# Fitting an antibody to a glyoxalase surface

This site on an Actinomycetes glyoxalase poses a chemical problem: acidic side chains lie among nonpolar patches and exposed backbone. A binder must cover the patches without stranding charged groups away from water.

Target sequence: MRLDSPAVVLDVPDSDASRAFLTVHLGFRVLAEGEGFSALGHEDHGLRIILRPLPPGVTPPGFPGLQIGFLVTGIDGHWARLTDAVEITEPIATEAAERAFRVADPNGVGYRLIELVA

Starting antibody Fv: VH: QVQLVESGGGSVQPGRSLRLSCEASGFTISFHRMHWVRQPPGKGLEWVSSINGAGTNTAYADSVKGRFTISRDNARNSLYLQMNSLRLEDTAFYYCAKFRYNPDLGRLTNSYWGQGTLVTVSS VL: QSVLTQPPSASGTPGQRVTISCSGSSSNIGKFYVYWYQQLPGTAPKLLIYRDSNRPSGVPDRFSGSRSGTSASLAISGLRSEDEADYYCAAKDSGRLTTIVFGTGTKVTVL

Predicted complex (target, then binder):
Amino acid sequence: MRLDSPAVVLDVPDSDASRAFLTVHLGFRVLAEGEGFSALGHEDHGLRIILRPLPPGVTPPGFPGLQIGFLVTGIDGHWARLTDAVEITEPIATEAAERAFRVADPNGVGYRLIELVA
Amino acid sequence: QVQLVESGGGSVQPGRSLRLSCEASGFTISFHRMHWVRQPPGKGLEWVSSINGAGTNTAYADSVKGRFTISRDNARNSLYLQMNSLRLEDTAFYYCAKFRYNPDLGRLTNSYWGQGTLVTVSS
Amino acid sequence: QSVLTQPPSASGTPGQRVTISCSGSSSNIGKFYVYWYQQLPGTAPKLLIYRDSNRPSGVPDRFSGSRSGTSASLAISGLRSEDEADYYCAAKDSGRLTTIVFGTGTKVTVL
């Protein structure tokens, strides 16, 4: 079995808000748009994010054991840029092998930014 | 052209209810966490409540928890505060506000406040 | 619950420099940016300083801010009668990231 680009499908109440978050703050770009979806990519990696709007009043199922994470360099610079620009759900902290923080988009979709300590 | 306009304030007796509204123009509130902040006359600013863009995460000051409910209607670009079981100490100007800085969006990077609506609770 | 502490009042004569302290903790000012708001009598608060020391467009350069450790300071140089207002610092707090913690407020009087 050949697997090409990884993709995460996000069913969210406001797909326009998630798209703005990803493009403005995390450096994604729109690769394609259609009725009921947007596909986003990033020039630094092959991950695709596919946004689909939920019908009004529908709450997506959760999977609390799943996280979307990005390994980064210069995490203190990202912290300084993002800490008052987006929702912070876990403040920057250092643990044994890593320094990390968590953000959320306007729909509550979480992302973890991680820098490995050498 | 960013504007936040509160309405629904008034005078009521303790134990009664009021519903405040805040209508936004010049920006899309669905992208932002929105807040209610109050100020008793002649006193300081007190954070009251907030709600995320989608309306799925809410927070309340301990002094209002269980009595106040924040909500939003993104289709109407509006924010609400339902205030139940009002007490004398809830007397204040109530402001709706946005606090996020975002340098990529220009004028949406500033904090914006409404002009406030007065809630008076007295017997 | 965390509170940012400010002196209740400050005063000066026209042309003088006035400073307002804002004292917090490692969970707020020690970790997050400080914002300052000016509230003229009978009006809503207006953003005066963001990200510790930056001025929005339209705010005169005689207003300056700084942050060190768990404390912040607002300075007003060349004090004018129109600066008579209440001033509030504000920051996030790691204990409740969905809130804003305000300072106790400082009334500036121009003598």

All structures and binding effects here come from calculation, not experiment. H: and L: mark the antibody's heavy and light chains, each numbered sequentially; unprefixed residues belong to the target.

## Trial 1

Problem: H:Arg33 in CDR-H1 forms a salt bridge with Glu87. L:Arg51 in CDR-L2 forms one with Asp84 and hydrogen-bonds to the Arg81 backbone. Is H:Arg33→Glu + L:Arg51→Asn predicted to out-bind the starting design?

Solution: No, it falls far short, with no reliable docked structure. Removing two positive partners and placing an acid near Glu87 probably spoils the charge match.

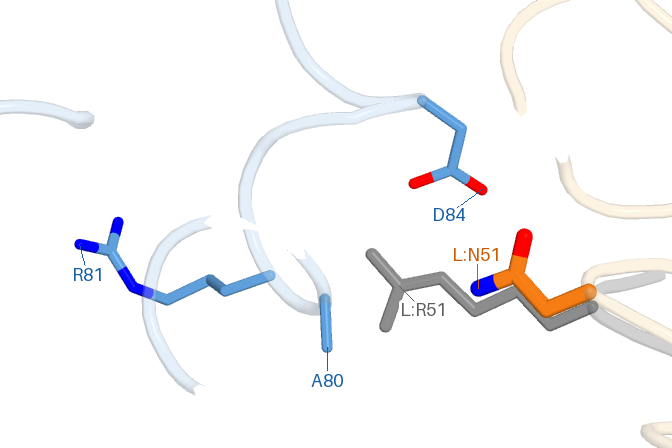
L:Arg51→Asn overlaid on the earlier pose near Ala80, Arg81 and Asp84, with the old side chain gray, the new orange and target residues blue. Dashes in these pictures mark polar contacts in a single prediction; the discussion ignores those that don't recur across predictions.

## Trial 2

Problem: H:Ser30 in CDR-H1 hydrogen-bonds to Asp14, while H:Thr56 in CDR-H2 grazes Asn107. Does H:Ser30→Arg + H:Thr56→Ile enhance predicted binding?

Solution: Yes, and both mutations are carried forward. H:Arg30 forms salt bridges with Asp14 and Asp16, though H:Phe31 loses Asp16. H:Ile56 only skims Pro13 and Asn107, so charge pairing is the likelier, unproven, cause.

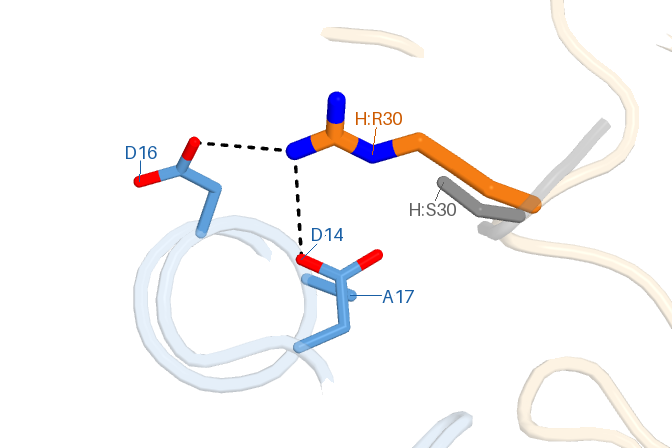
H:Ser30→Arg beside Asp14, Asp16 and Ala17.

## Trial 3

Problem: H:Arg30 pairs with Asp14 and Asp16. L:Tyr33 in CDR-L1 hydrogen-bonds to the Ala80 backbone and rests against Thr83 and Asp84. Would H:Arg30→Phe + L:Tyr33→His likely compromise the binder's hold?

Solution: Yes, severely in the model, which finds no convincing pose. Phenylalanine cannot pair with acids, and histidine may not reach Ala80.

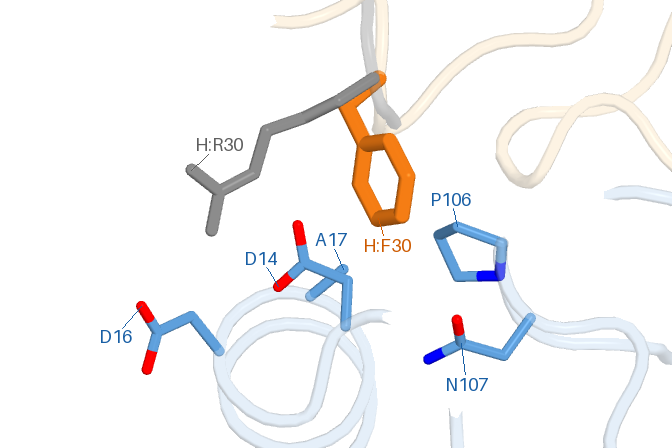
H:Arg30→Phe near Asp14, Asp16 and Ala17.

## Trial 4

Problem: In CDR-H2, H:Gly53 brushes Pro106, while H:Ala54 makes a backbone hydrogen bond with it and contacts Asn107. Can H:Gly53→Phe + H:Ala54→Gln out-bind the best design so far in the model?

Solution: No, it falls short. H:Phe53 meets Glu87, Asp105 and Pro106, and H:Gln54 hydrogen-bonds to the Asn107 backbone. But the Pro106 hydrogen bond and H:Arg30's bridge to Asp16 disappear, suggesting that bulk displaces neighboring contacts.

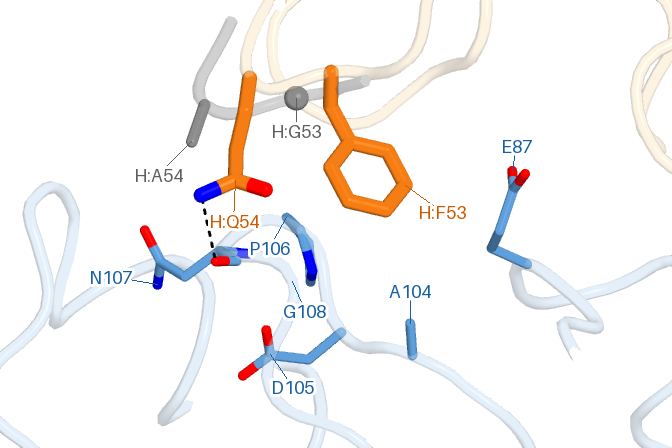
H:Gly53→Phe + H:Ala54→Gln near Glu87, Asp105, Pro106 and Asn107.

## Trial 5

Problem: H:Arg30 bridges its aspartates, H:Tyr101 in CDR-H3 lightly touches Asp84 and Ala85, and L:Phe32 in CDR-L1 lies against Trp79. Is computed binding enhanced by H:Arg30→Met + H:Tyr101→Trp + L:Phe32→Tyr?

Solution: No, greatly diminished, with no trustworthy pose. Methionine offers the aspartates length without charge, although the enlarged aromatics could also be responsible.

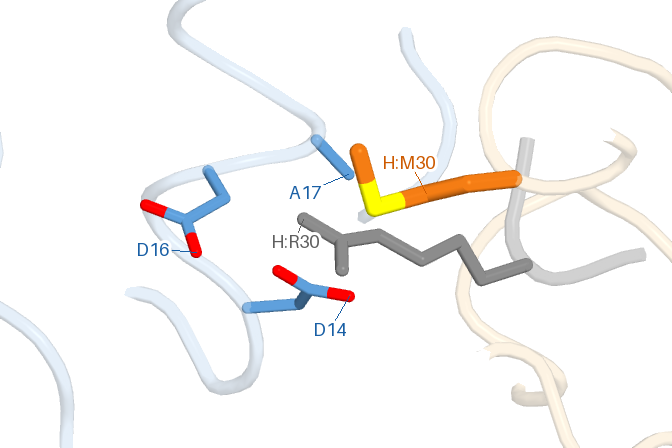
H:Arg30→Met beside Asp14, Asp16 and Ala17.

## Trial 6

Problem: H:Gly106 in CDR-H3 makes no lasting contact. In CDR-L3, L:Ser94 grazes Pro91 and L:Leu97 covers Ile88 and Thr89. Would H:Gly106→Pro + L:Ser94→Asn + L:Leu97→Glu likely weaken the hold?

Solution: Yes, the predicted loss is large. H:Pro106 and L:Asn94 add little, and L:Glu97 leaves the patch, plausibly because a carboxylate prefers water. Contacts with Trp79 and Ala80 also go, despite gains elsewhere.

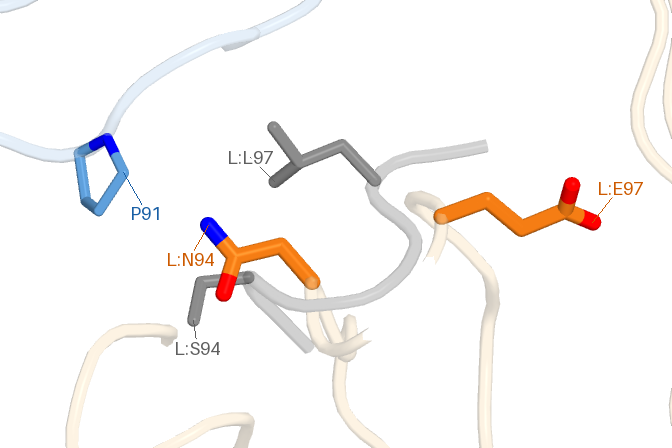
L:Ser94→Asn + L:Leu97→Glu near Pro91, with the old binder overlaid on the new pose.

## Trial 7

Problem: H:Phe31 in CDR-H1 contacts Ala17 and Ala20. In CDR-H3, H:Arg100 touches Asp84 and hydrogen-bonds to the Val86 backbone, while H:Arg107 has no steady partner. Is H:Phe31→Tyr + H:Arg100→Leu + H:Arg107→Thr expected to out-bind the best design so far?

Solution: Yes, and all three are kept. H:Leu100 nestles against Asp84 and Val86, H:Tyr31 retains only Ala17, and H:Thr107 stays clear. Nonpolar packing on Val86 may help, but no mutation is tested alone.

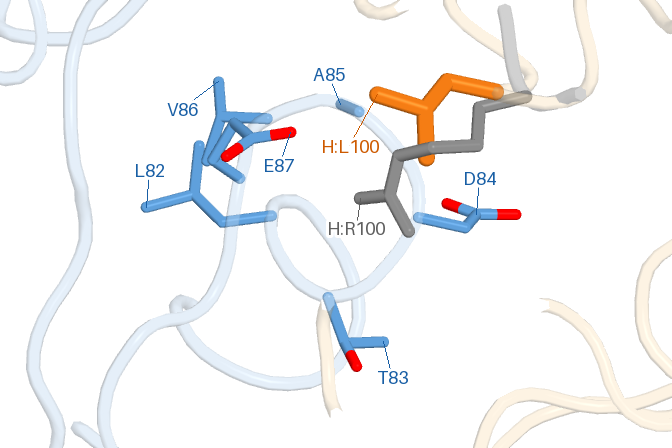
H:Arg100→Leu near Asp84, Val86 and Glu87.

## Trial 8

Problem: H:Tyr31 touches Ala17, and H:Pro103 in CDR-H3 has no stable contact. Does H:Tyr31→Phe + H:Pro103→Leu enhance predicted binding?

Solution: No, it is essentially unaltered, so neither is kept. H:Phe31 regains Ala20 and H:Leu103 reaches His25. Extra contacts evidently need not bring a gain.

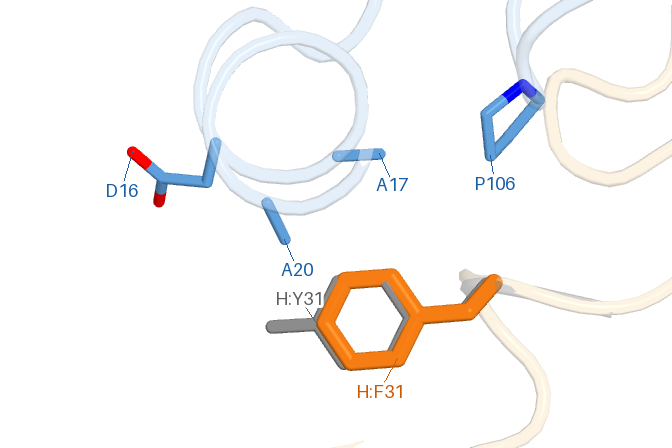
H:Tyr31→Phe near Asp16, Ala17 and Ala20.

## Trial 9

Problem: H:Arg33 pairs with Glu87, and H:Asn102 in CDR-H3 rests on Ala85. Would H:Arg33→Tyr + H:Asn102→Asp likely compromise the hold?

Solution: Yes, the predicted hold is far weaker, with no dependable pose. Losing a salt bridge while adding an acid near this acidic loop is a plausible cause.

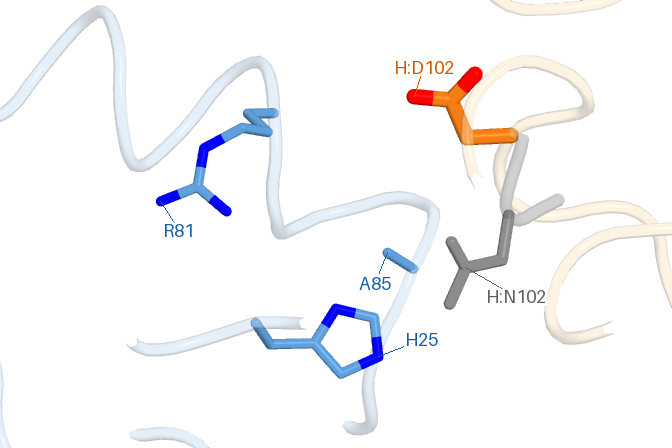
H:Asn102→Asp near His25, Arg81 and Ala85.

## Trial 10

Problem: H:Tyr101 now packs against Asp84 and shares a backbone hydrogen bond with it. L:Lys31 in CDR-L1 skims Trp79 and Pro91. Can H:Tyr101→Leu + L:Lys31→Ala out-bind the best design so far in the model?

Solution: No, it roughly ties and is set aside. H:Leu101 preserves both interactions, and L:Ala31 still brushes Trp79. The ring seems dispensable, as befits a bond made through the backbone.

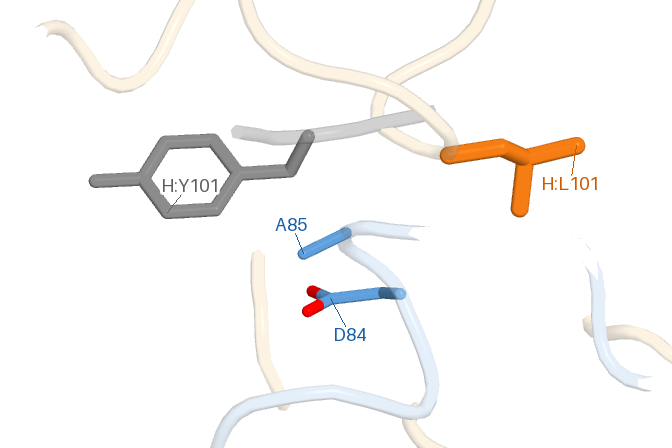
H:Tyr101→Leu near Asp84 and Ala85, with the old binder overlaid on the new pose.

## Trial 11

Problem: H:Tyr31 contacts Ala17, H:Leu100 contacts Asp84 and Val86, and L:Phe32 contacts Trp79. Is computed binding enhanced by H:Tyr31→Phe + H:Leu100→Lys + L:Phe32→Val?

Solution: No, sharply diminished. H:Phe31 keeps Ala17, but H:Lys100 loses Val86, L:Val32 loses Trp79, and L:Tyr33 loses its Ala80 hydrogen bond. Since trial 8 tolerates H:Phe31, lost nonpolar packing at the other two positions is the likelier cause.

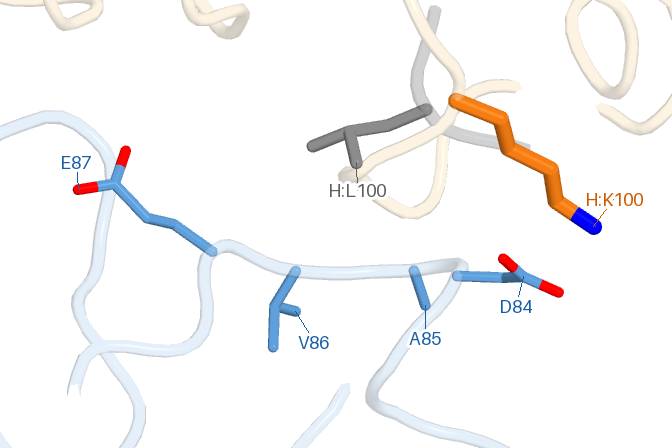
H:Leu100→Lys near Asp84, Val86 and Glu87.

## Trial 12

Problem: H:Tyr31 touches Ala17, H:Tyr101 bonds to the Asp84 backbone, and L:Arg51 engages Asp84 and the Arg81 backbone. Would H:Tyr31→Met + H:Tyr101→Lys + L:Arg51→Asn likely loosen the hold?

Solution: Yes, predicted binding weakens. H:Met31 adds Ala20 and Pro106, and H:Lys101 gains a salt bridge to Asp84. However, L:Asn51 keeps only a hydrogen bond to Asp84, and L:Tyr35 loses that residue. The new bridge apparently cannot replace the original network.

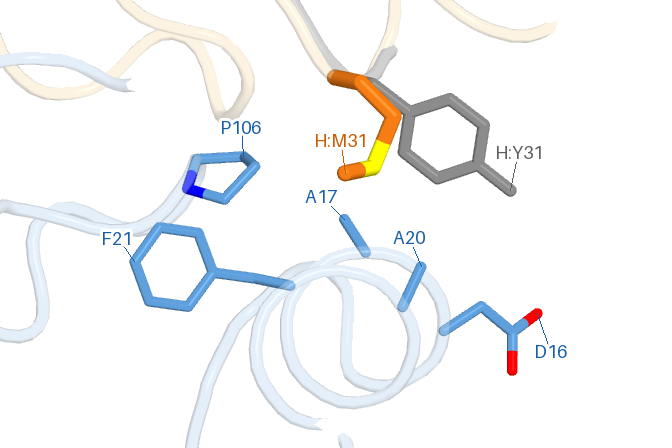
H:Tyr31→Met near Ala17, Ala20 and Pro106.

## Trial 13

Problem: L:Tyr33 hydrogen-bonds to the Ala80 backbone and contacts Thr83 and Asp84. L:Tyr35, also in CDR-L1, hydrogen-bonds to Asp84. Is L:Tyr33→Trp + L:Tyr35→Arg predicted to out-bind the best design so far?

Solution: No, it falls short. L:Trp33 keeps the Ala80 bond but loses Thr83, and L:Arg35 hardly reaches Asp84. Opposite charge probably helps only with suitable geometry.

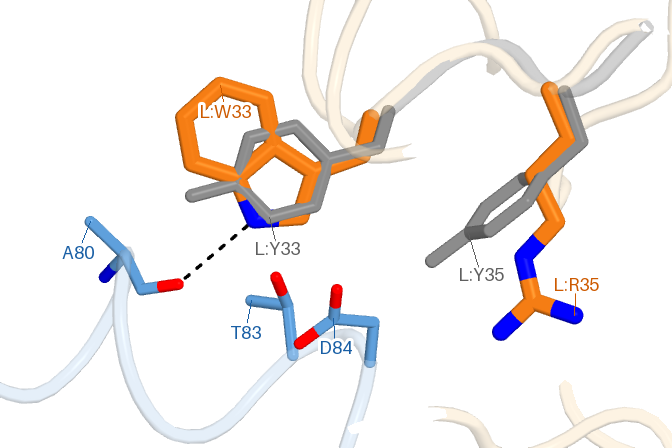
L:Tyr33→Trp + L:Tyr35→Arg near Ala80, Thr83 and Asp84.

## Trial 14

Problem: H:Arg30 pairs with Asp14 and Asp16, H:Arg33 with Glu87, and H:Tyr101 bonds to the Asp84 backbone. Does H:Arg30→Ala + H:Arg33→Ser + H:Tyr101→Lys enhance predicted binding?

Solution: No, it drops steeply, and no credible pose emerges. H:Lys101 still docks in trial 12, so suspicion falls on the missing arginines.

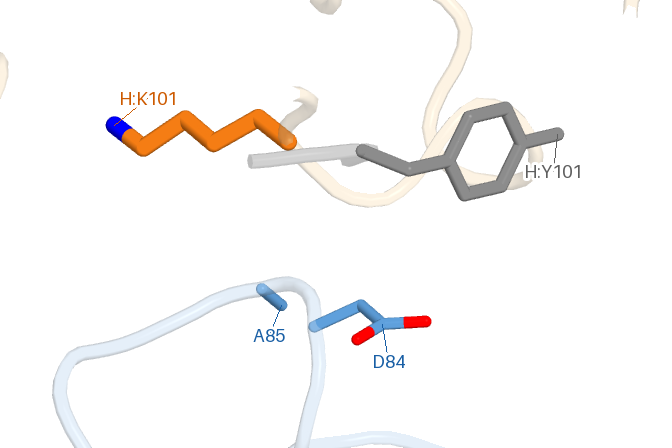
H:Tyr101→Lys beside Asp84 and Ala85.

## What this target wants

The best design overall comes from trial 7. It carries H:Ser30→Arg + H:Phe31→Tyr + H:Thr56→Ile + H:Arg100→Leu + H:Arg107→Thr and is predicted to bind better than the start, with a confidently modelled interface.

Final sequence: VH: QVQLVESGGGSVQPGRSLRLSCEASGFTIRYHRMHWVRQPPGKGLEWVSSINGAGINTAYADSVKGRFTISRDNARNSLYLQMNSLRLEDTAFYYCAKFLYNPDLGTLTNSYWGQGTLVTVSS VL: QSVLTQPPSASGTPGQRVTISCSGSSSNIGKFYVYWYQQLPGTAPKLLIYRDSNRPSGVPDRFSGSRSGTSASLAISGLRSEDEADYYCAAKDSGRLTTIVFGTGTKVTVL

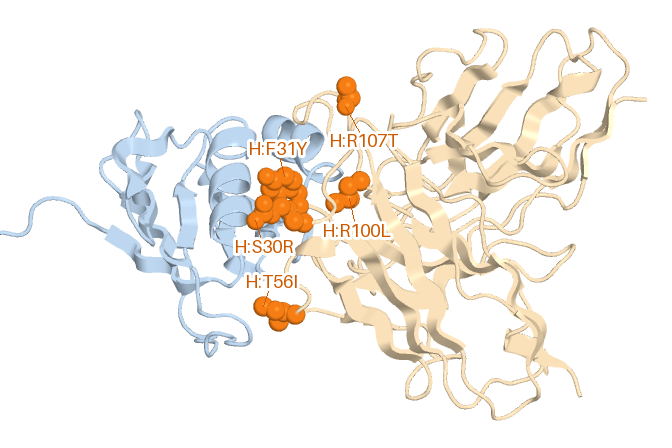
The final complex, with the target pale blue, the binder pale orange and mutated side chains as orange spheres.

The predictions favor well-placed arginines: H:Arg30 for Asp14 and Asp16, H:Arg33 for Glu87, and L:Arg51 for Asp84. They also favor hydrogen-bonding tyrosines, L:Tyr33 at Ala80 and L:Tyr35 at Asp84. Nonpolar side chains suit the neighboring patches: H:Leu100 on Val86, L:Phe32 on Trp79, and L:Leu97 on Ile88 and Thr89.

Small residues at H:53 and H:54 appear to preserve backbone bonding to Pro106, while H:31 accepts phenylalanine or tyrosine, and H:101 tyrosine or leucine. Because every trial combines mutations, these preferences are inferences. The predictions argue against removing the anchoring arginines, adding acids near the acidic loop, putting charge on nonpolar patches, or crowding CDR-H2.